Q: What surface does this minibinder cover on its target, a Xanthomonas protein of the LprI lysozyme inhibitor family?

The target is: MKPSKVKTDCSRVAAAKDREACFLALPAKECEALGSACLALQQARTIENEMAAAEKNIISKARASYASYTADDPAYLDDLEKDFAASANAWRTYRDTYCQAEPLVQGMSRNEQDALSTACKMSITRSRIEQLEQLAKSIP

The 88-residue starting binder is: SMERIIETAMEHLKGFTRDPEVRRIIEESEDELLEAFEEGPEAFEEVAEDFEERIERASDDEAIRGLVELVAEALIRIVEQAAERARR

Structure prediction before any mutation:
Amino acid sequence: MKPSKVKTDCSRVAAAKDREACFLALPAKECEALGSACLALQQARTIENEMAAAEKNIISKARASYASYTADDPAYLDDLEKDFAASANAWRTYRDTYCQAEPLVQGMSRNEQDALSTACKMSITRSRIEQLEQLAKSIP
Amino acid sequence: SMERIIETAMEHLKGFTRDPEVRRIIEESEDELLEAFEEGPEAFEEVAEDFEERIERASDDEAIRGLVELVAEALIRIVEQAAERARR
């Protein structure tokens, strides 16, 4: 049973992945009080989840709208989902690698690379979500 | 160049938000930050902190407020580091 009066100090968690998970689990008010880096991490998780939901919505709508196509083309829906998922994964790779490179291409020191990379990722992910929403609208 | 870094950072902030008032503040602050950079790190920090305050007054959206704080504080540190190297 954990003491309810002792707050977790996520900065003391040794493994980086566990430390990140610790910060992500904090209530928003506690994370905000720790500073902009913690809040930005939680917001990045939020926008990533929004993009994932938009992707799932596209697949769900397409499977419903085009269900009858399988009478003539049994692989249609599985191929659609496979090709779309592959495209979505490739886009994430593009985003992550481009936004890591952009600050370095501009000659920035490694100390501040992560802040600008985060802003880059959040900016283009917002635009991507809008593109995905428009694609979803094209599905009858 | 430092000017390009400032411009790129501000463009990312503007690309993240669709709030017209916030976008206007970002555009105005970009020009002010570029001018303040020429004046020195203390002037830059003052303008960057004012930028953060203007966003906080204009928006309750925690995502843009947090991202602006993250970026502005990073730019302050970068400009301070550049000034320290120039003195050596």
């Amino acid at each position: 049973m954990k003491p309810s009066k002792v707050k977790t100090d996520c900065s003391r968690v040794a493994a980086a992945k566990d430390r990140e998970a610790c910060f992500l689990a904090l209530p928003a008010k506690e994370c905000e009080a720790l500073g902009s880096a913690c809040l930005a991490l939680q917001q990045a998780r939020t926008i990533e989840n929004e993009m994932a939901a938009a992707e799932k919505n596209i697949i769900s709508k397409a499977r419903a709208s085009y269900a009858s196509y399988t009478a003539d083309d049994p692989a249609y829906l599985d191929d659609l989902e496979k090709d779309f998922a592959a495209s979505a994964n490739a886009w994430r790779t593009y985003r992550d690698t481009y936004c890591q490179a952009e600050p370095l291409v501009q000659g920035m020191s490694r100390n501040e690379q992560d802040a600008l990379s985060t802003a880059c990722k959040m900016s283009i992910t917002r635009s991507r979500i809008e593109q995905l929403e428009q694609l979803a609208k094209s599905i009858p | 160049s430092m000017e390009r870094i400032i411009e790129t950072a501000m463009e990312h902030l503007k690309g993240f938000t669709r709030d017209p008032e916030v976008r206007r503040i970002i555009e105005e602050s970009e020009d002010e930050l570029l001018e303040a950079f020429e004046e020195g790190p203390e002037a830059f920090e003052e303008v960057a902190e004012d930028f953060e305050e203007r966003i906080e007054r204009a928006s309750d959206d925690e995502a843009i407020r947090g991202l602006v704080e993250l970026v502005a504080e990073a730019l302050i540190r970068i400009v301070e580091q550049a000034a320290e190297r120039a003195r050596r």

A: It covers a mostly helical surface. Target A115, T118, A119 and M122 form a largely nonpolar center, flanked by S36 to Q43, a loop holding M108, S109 and E112, and the charged E102, R126 and E130. The binder lays helices 1 and 4 across it. All structures and outcomes here are computed predictions, untested by experiment. Each design edits the best binder so far, called the reference.

Q: What happens with I5L, T8K, L67M and L70M together?

A: In helix 1, I5 touches target Q106 and M108, and T8 hydrogen-bonds to Q106. In helix 4, L67 meets target A119 and M122, and L70 meets A115 and T118. The design scores below the start. It has no reliable placement on the target, so contacts cannot explain why.

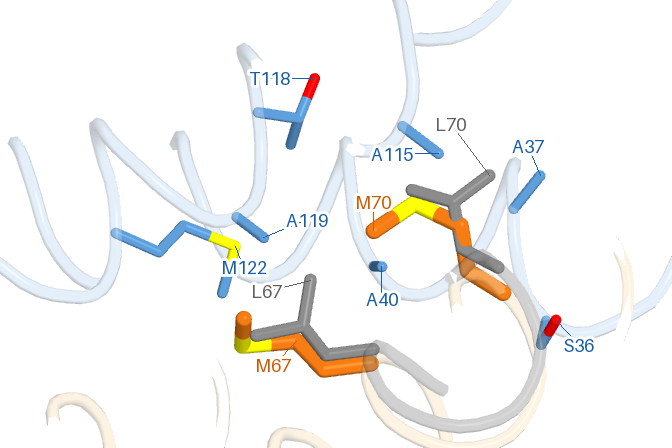
Binder L70M and L67M near target A115, T118, A119 and M122, with old side chains gray, new ones orange and target residues blue. Only one of the repeated predictions is pictured each time, with dashes for its possible hydrogen bonds; the discussion ignores those that don't recur across predictions.

Q: And I78Q, in helix 4?

A: I78 rests against target M108 and E112. This design is a better predicted binder and becomes the reference. Glutamine keeps the M108 contact and hydrogen-bonds to the side chain and backbone of target S109, which probably suits this partly polar loop. Binder F16 also gains a backbone hydrogen bond with target R126.

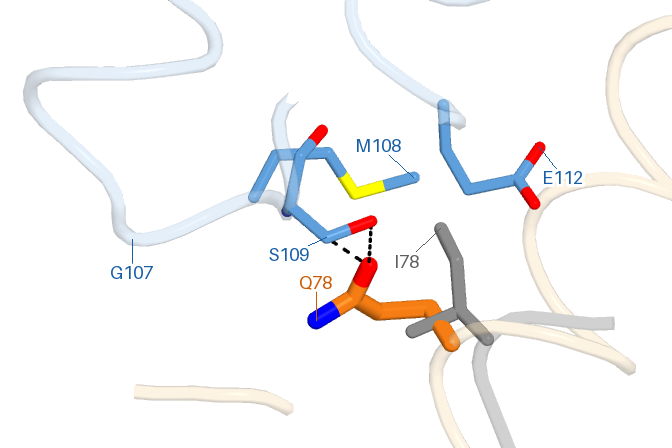
Binder I78Q beside target M108, S109 and E112.

Q: What about E3K, E7R, G15A and Q78L?

A: In helix 1, E3 and E7 have no lasting target contact, and G15 grazes target S123 and R126. Q78 holds the target loop. The design scores far below the reference. Leucine touches M108 and E112 but cannot hydrogen-bond to S109, a likely cost, though helix 1 contacts also shift and no edit is isolated.

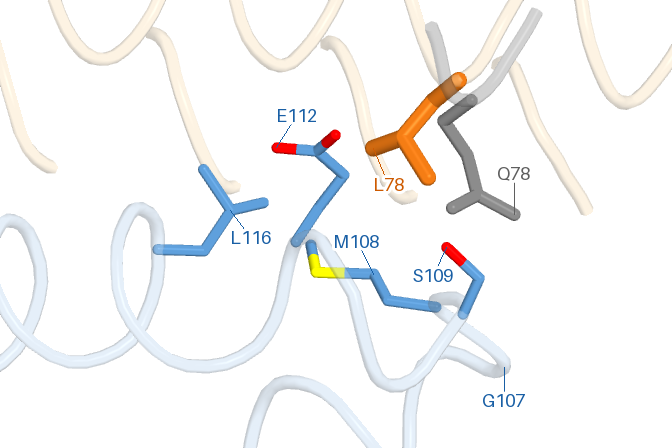
Binder Q78L beside target M108, S109 and E112.

Q: How does H12R fare?

A: H12, in helix 1, hydrogen-bonds to target E102 and nestles against A119, C120 and S123. Arginine makes a poorer predicted binder. It keeps those neighbors and forms a salt bridge with E102, so the contacts leave the drop unexplained.

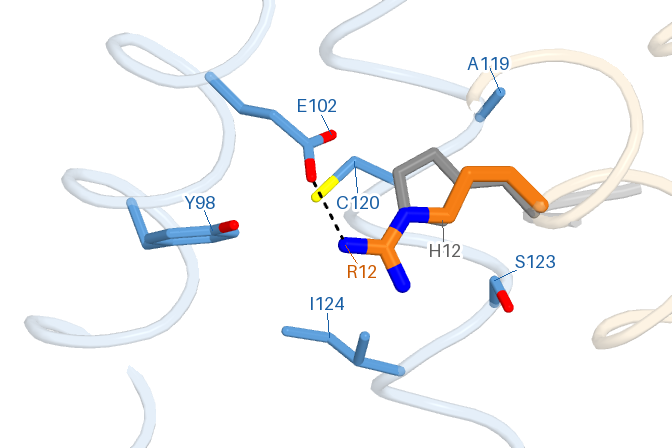
Binder H12R among target E102, A119, C120 and S123.

Q: What of E11R, P20E, R65E and Q78I?

A: E11 grazes target S123, P20 and R65 make no regular contact, and Q78 bonds to target S109. The design scores below the reference. R11 gains a salt bridge with target E102, but binder positions 78 and 81 both lose their bonds to S109, which may outweigh it.

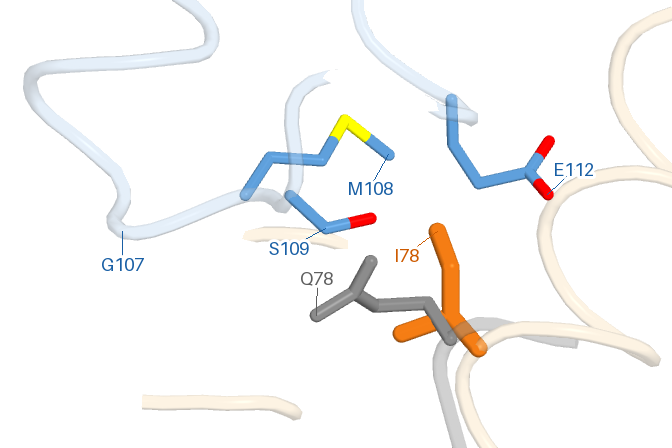
Binder Q78I beside target M108, S109 and E112.

Q: And F16L alone?

A: F16, in helix 1, lies against target I47 and M122, with a backbone hydrogen bond to R126. The result is a poorer predicted binder. Leucine touches target M122 and S123 but loses I47 and that bond, perhaps because it lacks the ring's reach.

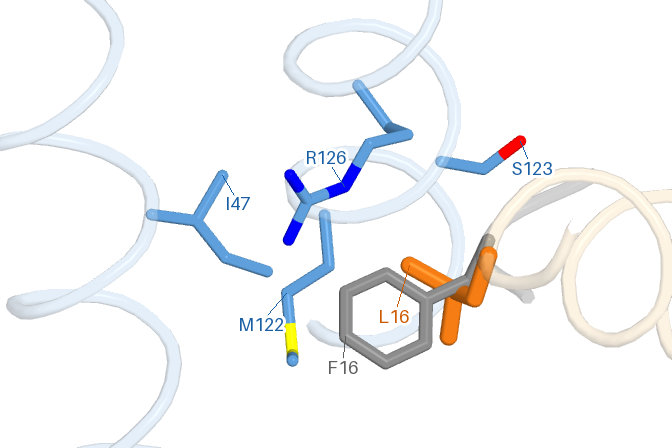
Binder F16L near target I47, M122, S123 and R126.

Q: What does T8K do by itself?

A: T8 hydrogen-bonds to target Q106. The design scores about level with the reference, which stays. Lysine trades Q106 for a salt bridge with target E102, apparently an even exchange.

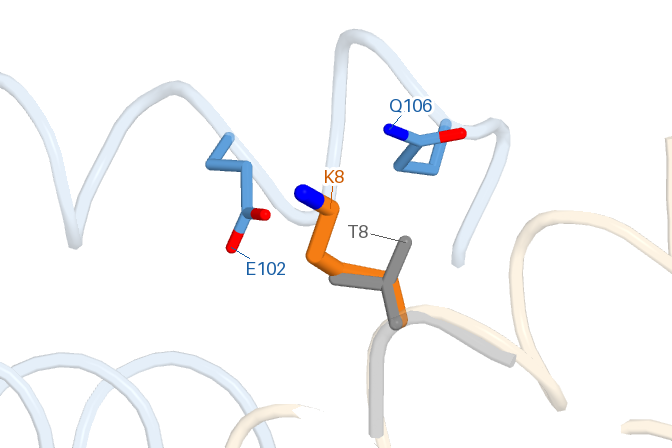
Binder T8K with target E102 and Q106.

Q: And R77N?

A: R77, in helix 4, forms a salt bridge with target E112. Predicted binding is essentially unchanged, and arginine stays. Asparagine hydrogen-bonds to E112, suggesting that a neutral polar partner suffices.

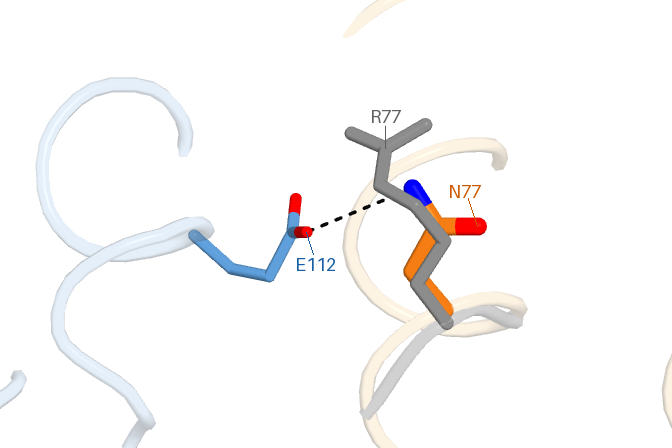
Binder R77N with target E112.

Q: What about L70M alone?

A: L70 sits against target A37, A115 and T118. The design roughly ties with the reference and is not kept. Methionine swaps A37 for target A40, probably offering similar nonpolar cover.

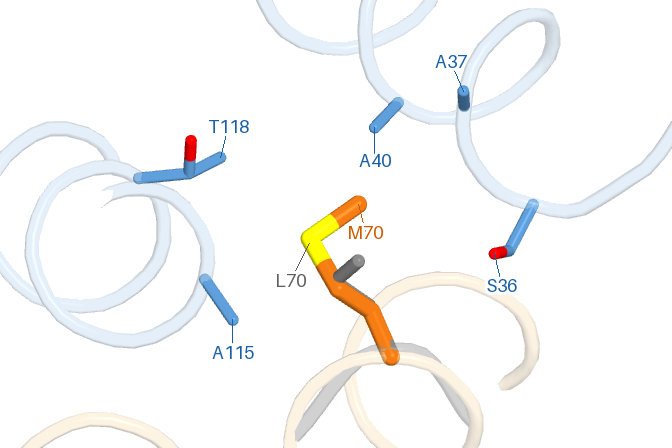
Binder L70M near target A37, A40, A115 and T118.

Q: How does G66I fare?

A: G66, in helix 4, only brushes target S36. This design scores above the reference and replaces it. Isoleucine reaches target S36, L39, A40 and Q43, likely filling space that glycine leaves empty, although binder F16 loses its backbone bond with target R126.

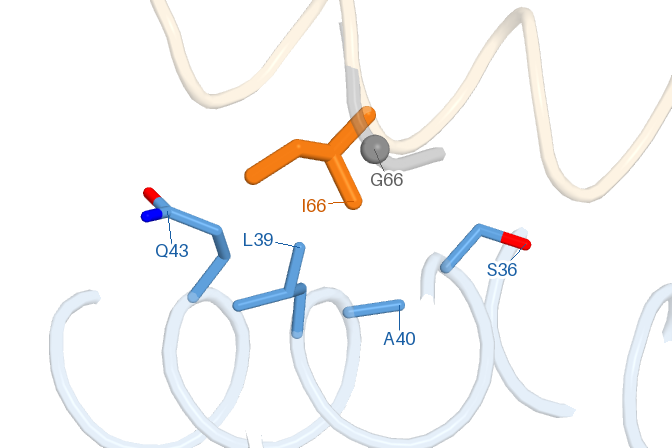
Binder G66I against target S36, L39, A40 and Q43.

Q: What about R4F, R18L, A63L and I66S?

A: R4 grazes target Q106, R18 in a binder loop pairs with target E130, A63 touches target Q43, and I66 covers the patch beside it. Together the edits make a far poorer predicted binder. The E130 salt bridge disappears, and S66 offers only a hydrogen bond to Q43. Either loss could matter, despite L63 reaching target I47.

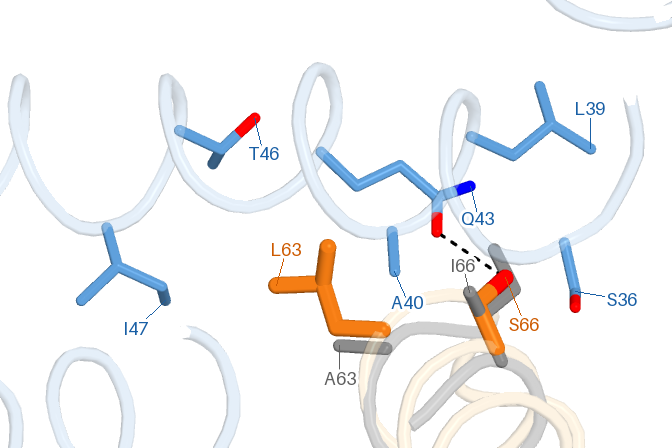
Binder I66S and A63L near target L39, A40, Q43 and I47.

Q: And L70K?

A: L70 now touches target S36, A37, A115 and T118. The design scores below the reference. Lysine forms a salt bridge with target D114 but leaves S36 and A37, while binder I66 loses target Q43. The charge pair apparently cannot repay the lost packing.

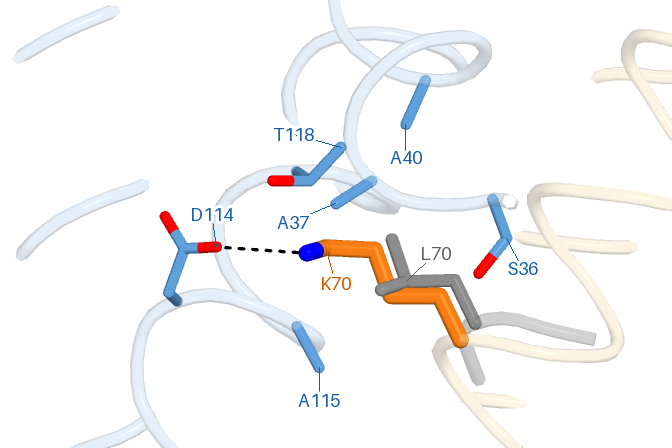
Binder L70K near target S36, A37, D114 and T118.

Q: What happens with R4K, L70V, Q78K and Q81M?

A: R4 grazes target Q106, L70 spans the two target helices bearing A37 and T118, and Q78 and Q81 hydrogen-bond to target S109. This is a poorer predicted binder. Valine falls short of T118, K78 bonds to the backbone of target G107 instead, and M81 merely rests on S109. Lost packing and lost S109 bonds may both contribute.

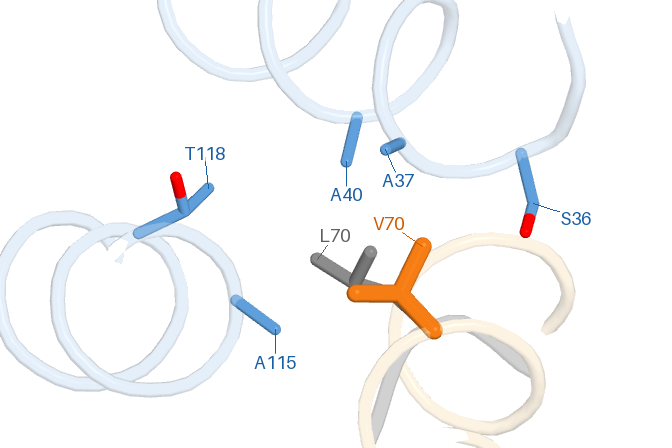
Binder L70V near target S36, A37, A115 and T118.

Q: And E62H, A63L, L67A and A74V, all in helix 4?

A: E62 grazes target Q43 and A63 lies against it, while L67 covers target A119 and M122 and A74 meets target E112. The design scores far below the reference. No dependable bound arrangement emerges, so a cavity at 67 or crowding at 74 is only a guess.

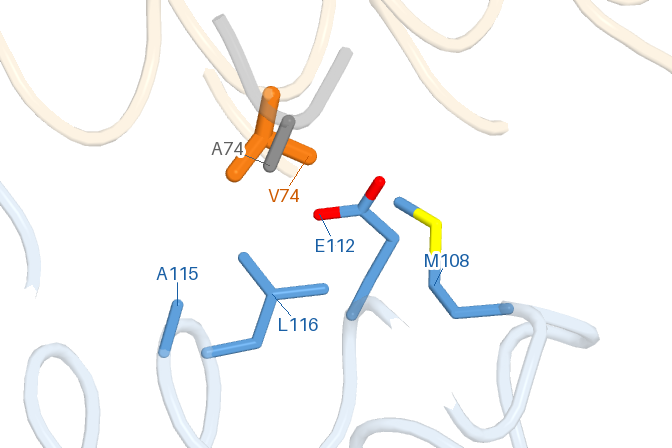
Binder A74V near target M108, E112, A115 and L116.

Q: What does P20E do alone?

A: P20, in helix 2, has no lasting target contact. The design scores about the same, and proline stays. Glutamate finds no partner either, which probably explains it.

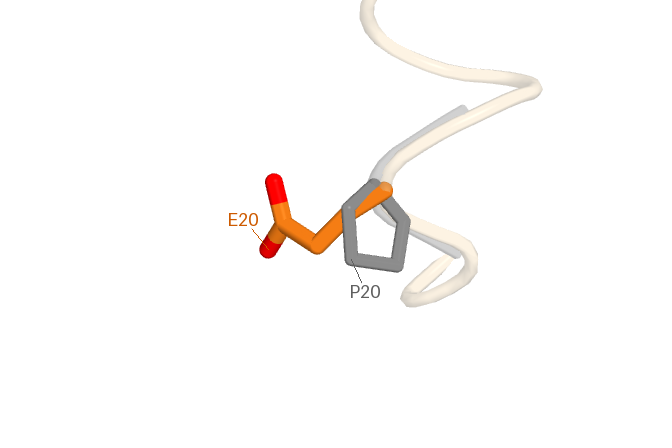
Binder P20E, with no target residue near enough to draw.

Q: What about I66D, Q78L, V79A and Q81E?

A: I66 covers target S36, L39, A40 and Q43, both glutamines bond to target S109, and V79 has no regular partner. The design scores below the reference. D66 hydrogen-bonds to Q43 but gives up S36 and A40. L78 loses S109, while E81 keeps it but brings negative charge near target E112. Any of these could be responsible.

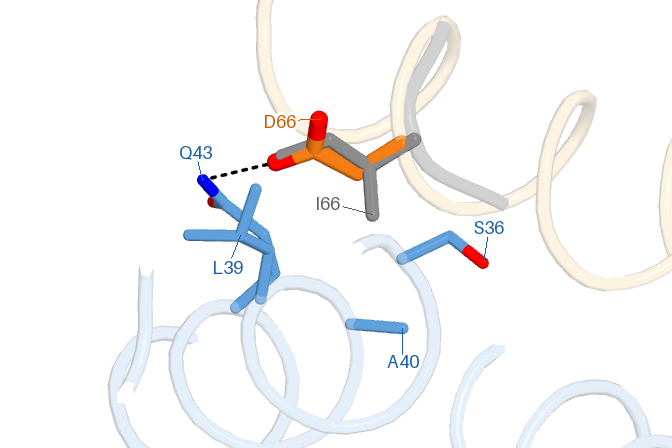
Binder I66D against target S36, L39, A40 and Q43.

Q: And E11R, F16L, V22A and L70Y?

A: E11 and V22 have no regular partner. F16 touches target I47, M122, S123 and R126, and L70 touches target S36, A37, A115 and T118. The design is a better predicted binder, and all four edits enter the reference. Tyrosine keeps leucine's contacts and adds target A40 and D114, while L16 stays on M122 and R126. Binder R11 and D61 form salt bridges with target E102 and R126, respectively. The broader ring and new charge pairs plausibly help, but no single edit can take credit, and F16L alone scores below an earlier reference.

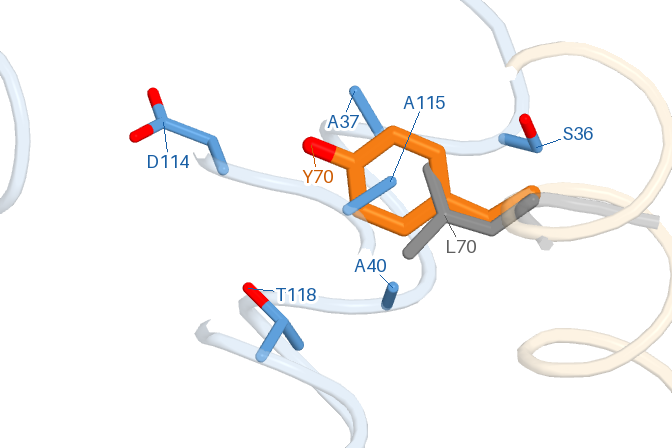
Binder L70Y among target S36, A37, A40, D114, A115 and T118.

Q: How does V71I fare?

A: V71, in helix 4, skims target A115 and A119. The design scores level with the reference and is not adopted. Isoleucine settles against both, seemingly adding little.

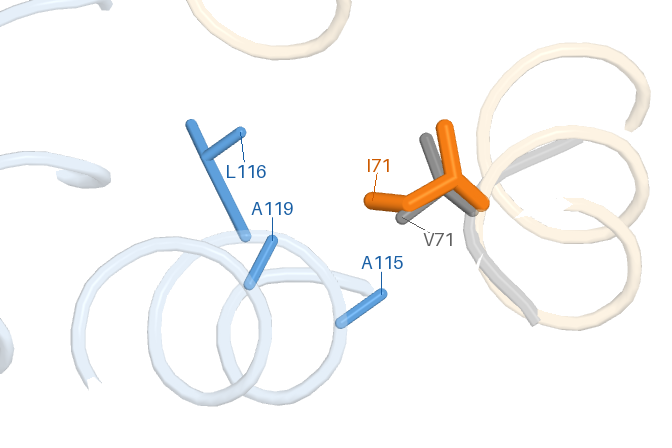
Binder V71I near target A115, L116 and A119.

Q: And E69D?

A: E69, in helix 4, leans on target S36. Predicted binding is about the same, so glutamate stays. The shorter aspartate hardly reaches S36, suggesting that this contact matters little.

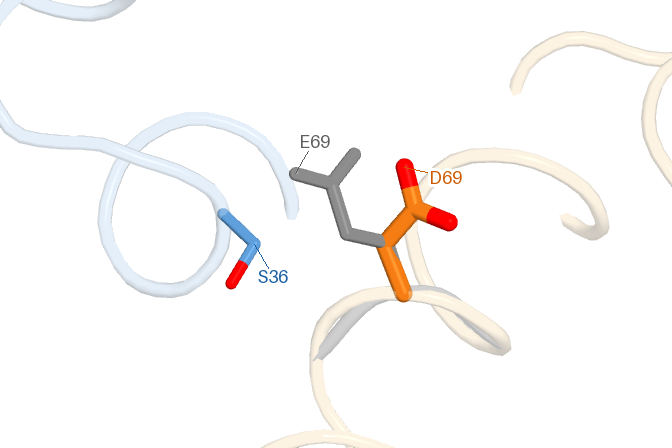
Binder E69D beside target S36.

Q: Which design is best overall?

A: The one carrying I78Q, G66I, E11R, F16L, V22A and L70Y. It scores far above the start, and its interface is confidently predicted.

Its sequence is: SMERIIETAMRHLKGLTRDPEARRIIEESEDELLEAFEEGPEAFEEVAEDFEERIERASDDEAIRILVEYVAEALIRQVEQAAERARR

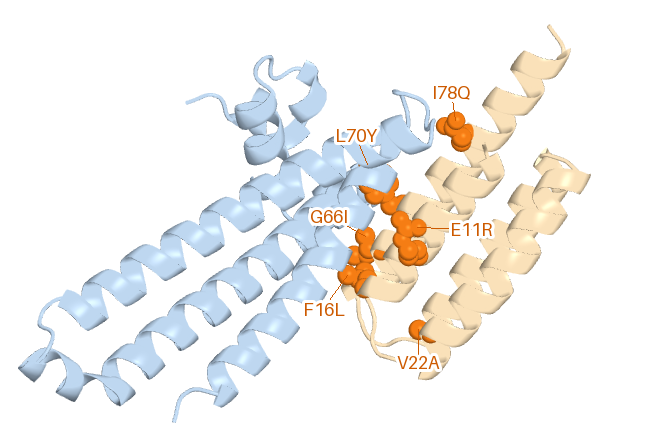
The final complex, with the target pale blue, the binder pale orange and side chains that differ from the start as orange spheres.

Q: So what does this target want from a binder?

A: The predictions favor broad packing along helix 4, with hydrogen bonds at the target loop. The clearest gains are isoleucine at binder 66, against target L39, A40 and Q43, and glutamine at 78, bonding to target S109 alongside binder Q81. Position 70 suits a large uncharged side chain: leucine, methionine or, in the best design, tyrosine.

In helix 1, they favor histidine over arginine at 12, facing target E102 and A119, and a nonpolar residue at 16 lies on target M122. The best design also keeps L67 over the nonpolar center, a small A74, and R18 paired with target E130, though none is tested alone.

They disfavor lysine at 70 and, judging from combined edits, small polar residues at 66 or replacing the glutamine at 78. An added salt bridge is not enough by itself: the single edits that make one at 8, 12 or 70 bring no predicted gain.